Substitutions in a minibinder against a Streptomyces nucleotidyl transferase

The target, an AbiEii/AbiGii toxin family nucleotidyl transferase from Streptomyces, or possibly one domain of it: MNVTDPASGTQSKVELVAEFHHHTPVESDLGPVLHRDDVAAGKTSALFTRAEVRDAIDVAGLLKVGYTREQLMELAAQNDAGFDRRMFADSLGRIQRYTDKQFAAYDVTPEEAAAIRGTLADWQQQLL

The starting minibinder, 64 residues long: MKKPINLYVNGKLVDPLGDASFDKKLSKEGKKVLKRILPQIRKEAKKYPDALIINVEVDLRPKQ

The binder's first strand pairs with target P32 and L34, and its second with the target strand from K13 to V17. Its helix lies against target V3, D5 and L30, while a long loop crosses the target helices bearing R36 and D58. All structures and binding effects here are computed predictions, and none has been measured.

Each variant is compared with the parent sequence, the best design so far. Substitutions always refer to the binder.

We begin with L13D, at a loop leucine that touches target V39, D58 and L62. Predicted binding is about unchanged, and the starting design remains the parent sequence. The aspartate keeps a backbone hydrogen bond to target D58 and forms a salt bridge with target R36, while binder D15 loses its own bridge to that arginine. These gains and losses may cancel.

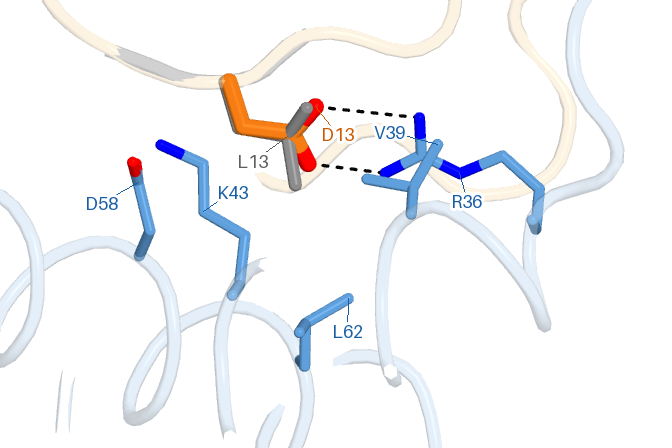
L13D, with the old side chain in gray, the new one in orange, and target residues including R36, V39, D58 and L62 in blue. In every panel, a dashed line is a polar contact in that particular model; the text goes by what most predictions agree on, which may be fewer bonds.

F22Y adds a hydroxyl to a loop ring resting against target G61 and V65. Predicted binding stays much the same, so the substitution is not kept. The tyrosine meets target K64 instead, apparently an even trade.

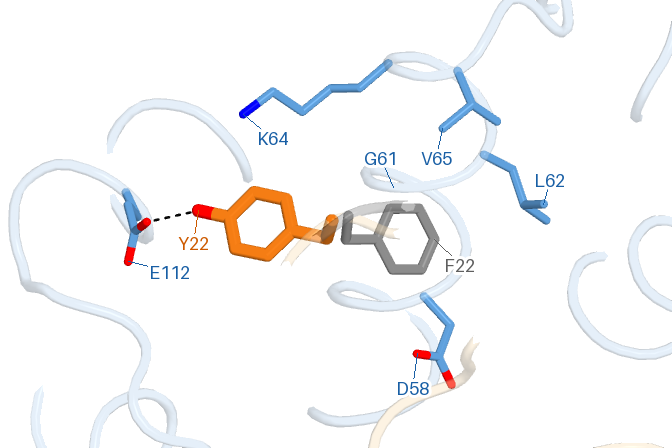
F22Y beside target G61, K64 and V65.

L38T+V58L alters a helix leucine touching target L30 and a strand valine that grazes target T10 and S12. The pair is expected to hurt badly, and no reliable complex emerges. Threonine offers less nonpolar surface and suits helices poorly, while leucine could crowd the strand; either might be responsible.

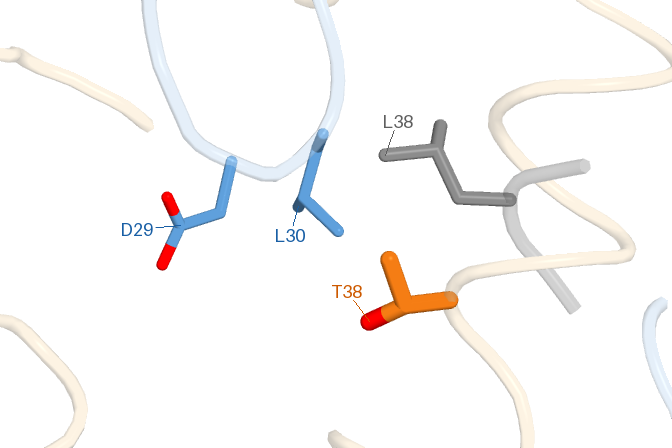
L38T with target D29 and L30.

In P4A+F22Y, the tyrosine is joined by a substitution in the first strand, where proline contacts target H21, P25, P32, V33 and L34. Predicted binding is improved, and this becomes the parent sequence. Alanine retains target P25, V33 and L34, and tyrosine sits against target G61 and V65. Binder K2 gains a backbone hydrogen bond to target H21 and a salt bridge with target E27. Since F22Y alone was neutral, releasing the proline's backbone constraint may be what helps, though the substitutions could act together.

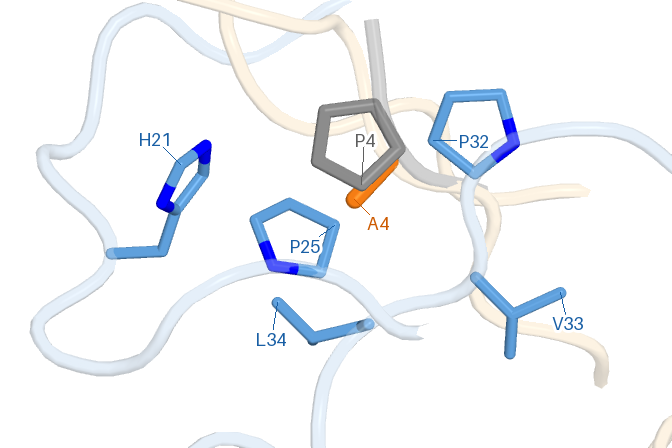
P4A among target H21, P25, P32, V33 and L34.

A51L+V58T enlarges an alanine touching target L16 and makes the valine near target S12 polar. This is expected to hurt, and the parent sequence stands. Leucine reaches target V17 and A18 and threonine hydrogen-bonds to target S12, but binder D15 loses its salt bridge to target R36. Local gains may come at a cost elsewhere.

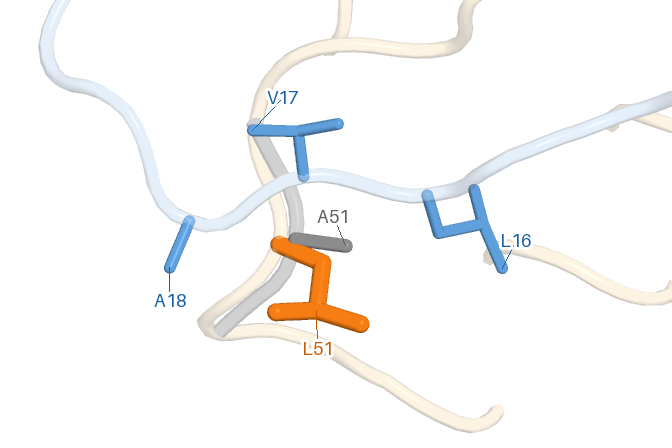
A51L beside target L16, V17 and A18.

L13D+D50K replaces the leucine against target V39 and D58 and reverses a charge at the fringe of target V17 and A18. Predicted binding is improved, and both substitutions are carried forward. Binder D13 takes over the salt bridge to target R36, and binder Y22 now touches target I57 and hydrogen-bonds to target D58. The lysine makes little contact, though its charge may suit the acidic target. L13D alone was neutral in the starting design, so neither substitution can take sole credit.

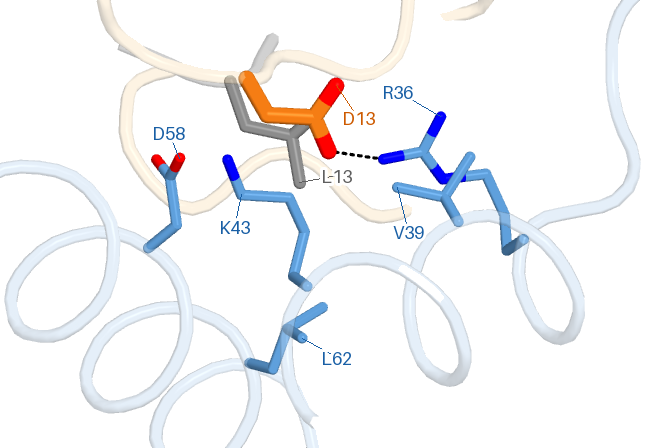
L13D with target R36, V39, K43 and D58.

V14T+I53T adds hydroxyls at a valine skimming target R36 and at a strand isoleucine lying against target E19 and L34. Predicted binding is reduced, and the pair is dropped. Binder T14 finds no lasting contact. Binder T53 keeps its backbone pairing with target V17 and hydrogen-bonds to target H21, but leaves target E19 and L34, while binder K2 loses its bonds to target H21 and E27. The new polar contact may be poor compensation.

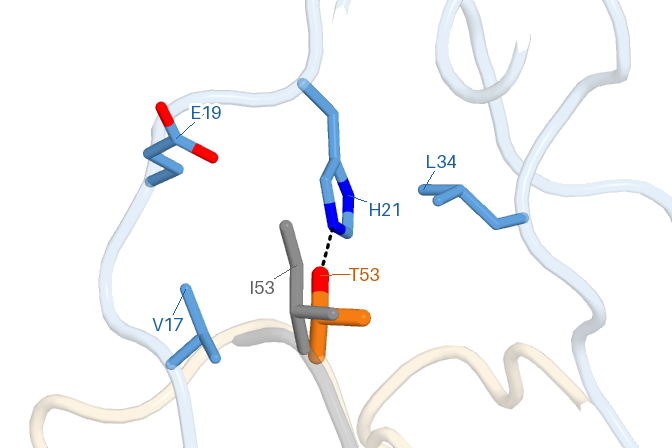
I53T near target V17, E19, H21 and L34.

Y22V+A51V replaces the tyrosine against target I57, D58 and G61, and the alanine against target L16. Predicted binding is essentially unchanged, so the parent sequence stays. Binder V22 touches target G61 and K64, and binder V51 adds target V17. The tyrosine's hydrogen bond seems dispensable here, unless other gains mask its loss.

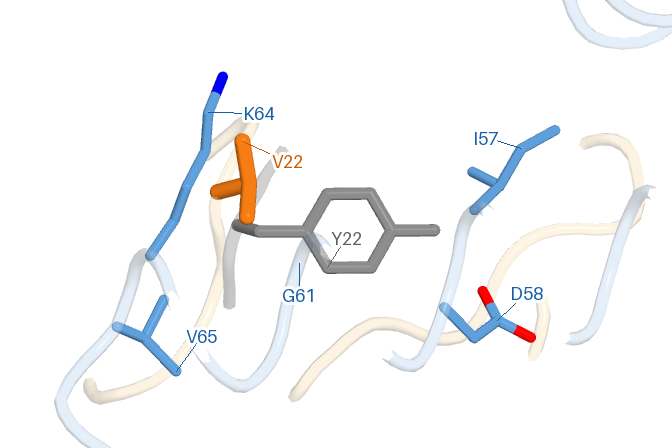
Y22V with target I57, D58, G61 and K64.

A20V enlarges a loop alanine that touches target R36. Predicted binding is sharply reduced, and alanine is retained. Valine still meets that arginine, but binder Y22 loses target I57 and D58. The branched side chain probably distorts the loop, although those lost contacts alone hardly explain so large a drop.

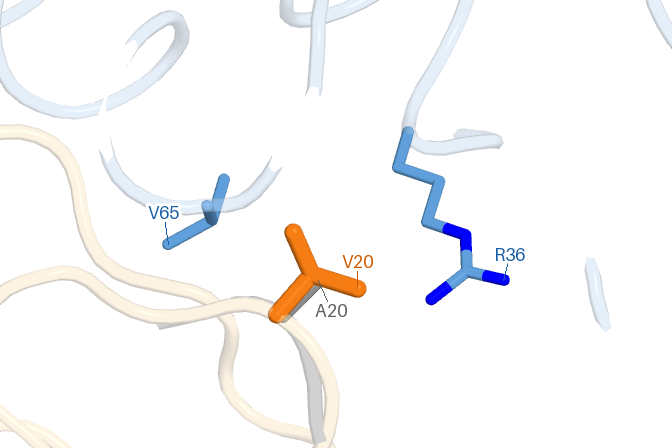
A20V with target R36 and V65.

V14Y+Y22L changes the valine at the edge of target R36 and the tyrosine bonded to target D58. The pair is expected to hurt greatly and is set aside. Neither new residue holds a steady target contact, and binder D13 switches its salt bridge from target R36 to target K43. This suggests a shifted loop, which either substitution could cause.

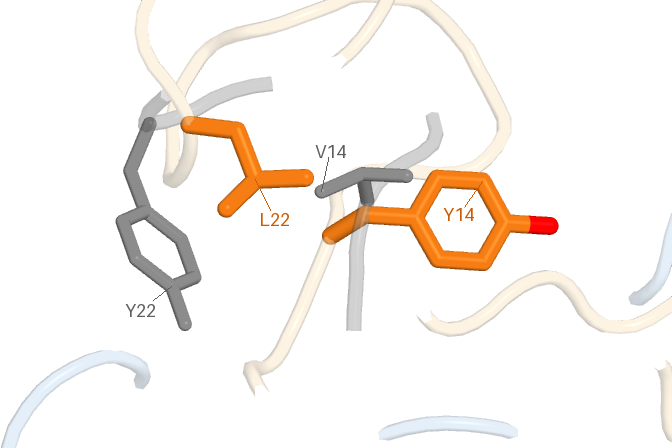
V14Y+Y22L, with the earlier binder overlaid on the new pose and no target residue near enough to draw.

K2Y+I53A replaces the lysine that engages target H21, E27 and P32, and trims the isoleucine against target E19 and L34. Predicted binding falls steeply, with no convincing placement of the binder, and neither is kept. Losing a charge pair and nonpolar bulk together could loosen both strands.

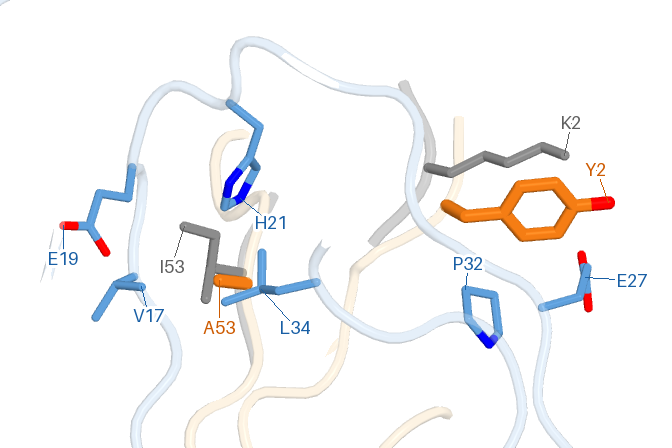
K2Y+I53A with target E19, H21, E27, P32 and L34.

I53M alone changes that same isoleucine beside target E19 and L34. It is expected to hurt, so isoleucine stays. Methionine keeps both contacts and the backbone pairing, and lies against target V17 too, so the contacts do not explain the result. The strand may prefer a side chain that is both nonpolar and branched near the backbone.

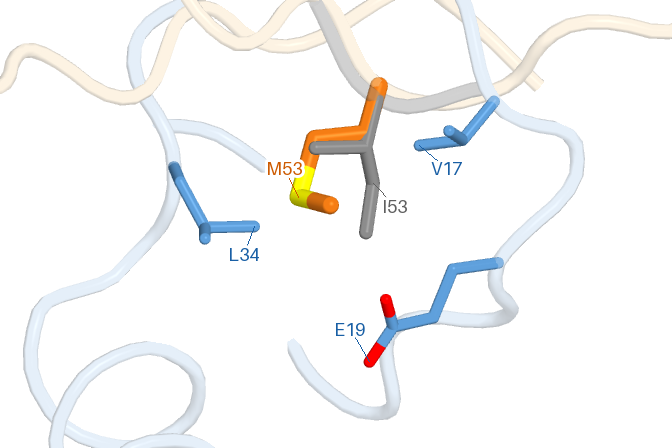
I53M against target V17, E19 and L34.

Y22G+R36K removes the ring against target I57, D58 and G61 and changes binder R36, which touches target A7 and forms a salt bridge with target D5. Predicted binding is greatly reduced, the pose becomes uncertain, and the variant is discarded. Glycine may leave the loop too flexible, or the shorter lysine may pair less well with the aspartate.

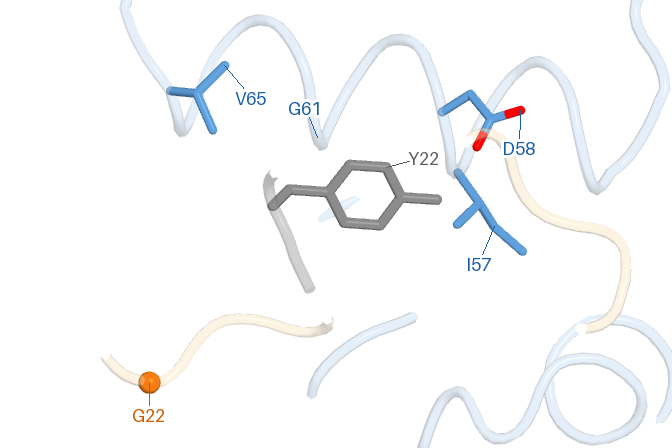
Y22G, overlaid on the earlier design's pose, with target I57, D58, G61 and V65.

I5F+K31Q alters an isoleucine whose backbone pairs with target P32 and L34, and a helix lysine that touches target L30 and bridges to target D29. This is expected to hurt substantially, and the parent sequence holds. Phenylalanine keeps the pairing and touches target V33, but glutamine loses the bridge and only brushes target L30. Binder D13 also loses its bridge to target R36. Added bulk, lost charge or both could be responsible.

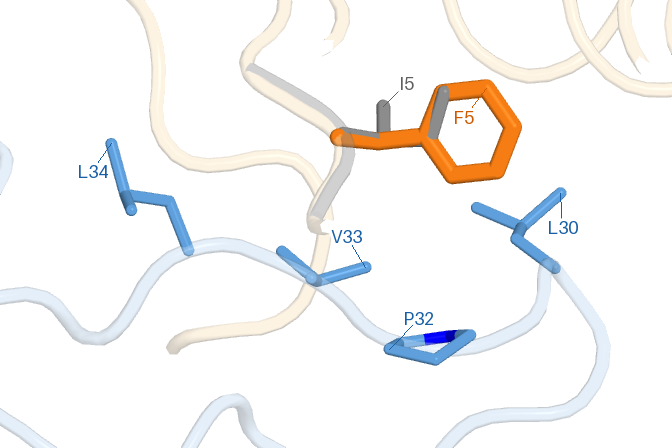
I5F among target L30, P32, V33 and L34.

N6A shortens a first-strand asparagine that touches target L34. The substitution is expected to help, and it joins the parent sequence. Alanine keeps that contact, binder I5 gains target V33 and binder E57 gains side-chain contact with target K13, although binder K35 loses its bridge to target D29. A small nonpolar group probably fits beside leucine better than an amide that must shed water.

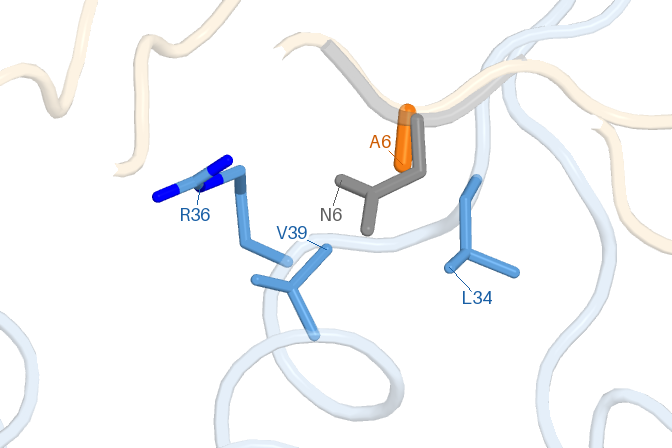
N6A with target L34, R36 and V39.

D13L+Y22F restores the starting residues in place of the aspartate paired with target R36 and the tyrosine bonded to target D58. Predicted binding is reduced, so both stay as they were. Leucine recovers target V39 and L62 and phenylalanine touches target V65, but the salt bridge and the hydroxyl's hydrogen bond disappear. The polar pair seems to suit these charged target residues better in this background.

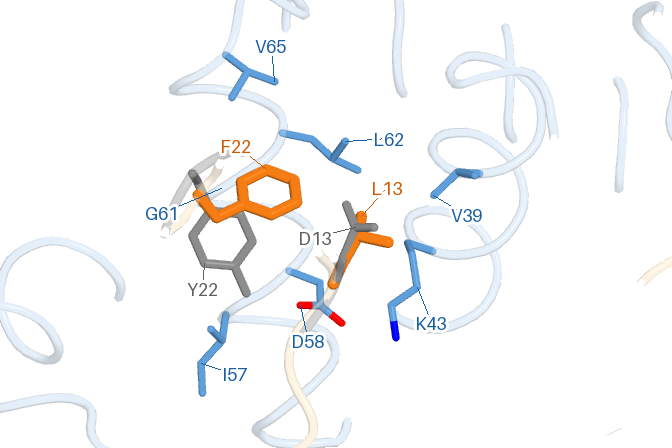
D13L+Y22F with target V39, I57, D58, G61, L62 and V65.

I5S+Y22F changes the strand isoleucine against target V33 and takes the hydroxyl from the tyrosine at target D58. Predicted binding drops severely, no dependable pose is found, and the variant is not kept. Earlier designs with F22 still formed a complex, which casts suspicion on serine weakening the strand, though it is never tested alone.

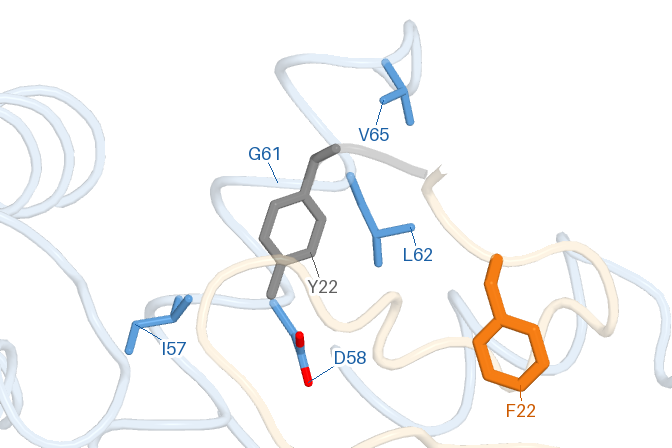
Y22F, overlaid on the earlier design's pose, with target I57, D58, G61 and V65.

The best design carries P4A+N6A+L13D+F22Y+D50K. It has a confidently modelled interface and far better predicted binding than the start.

Its sequence: MKKAIALYVNGKDVDPLGDASYDKKLSKEGKKVLKRILPQIRKEAKKYPKALIINVEVDLRPKQ

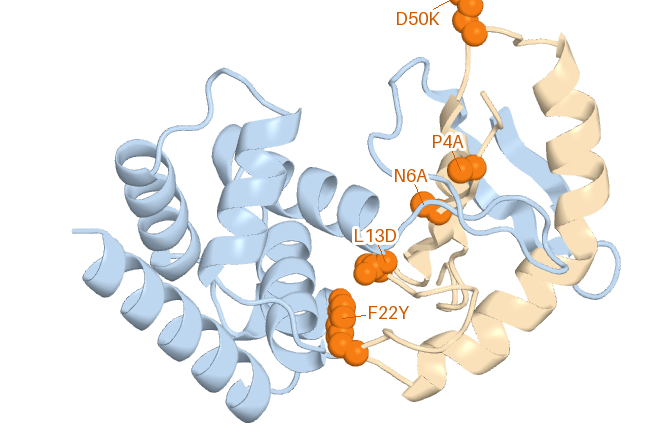
The final complex, with the target in pale blue, the binder in pale orange and the side chains that differ from the start as orange spheres.

For this target, the predictions favor strand pairing on two fronts: binder position 5 with target P32 and L34, and binder positions 52 to 57 with the target strand from K13 to V17. They favor isoleucine at binder positions 5 and 53, and alanine at 4, 6 and 20, with single substitutions supporting 6, 20 and 53 most directly.

In the binder's loop they favor aspartate at 13 facing target R36 together with tyrosine at 22 facing target D58, although valine at 22 is tolerated in one pairing. Binder K2, K31 and R36 offer positive charge near target E27, D29 and D5, and binder L38 covers target L30. These seem worth keeping, though each is changed only alongside another residue. The predictions disfavor added bulk at binder position 20, methionine at 53, and combinations that put small or polar side chains in place of the binder's I5, L38 or I53.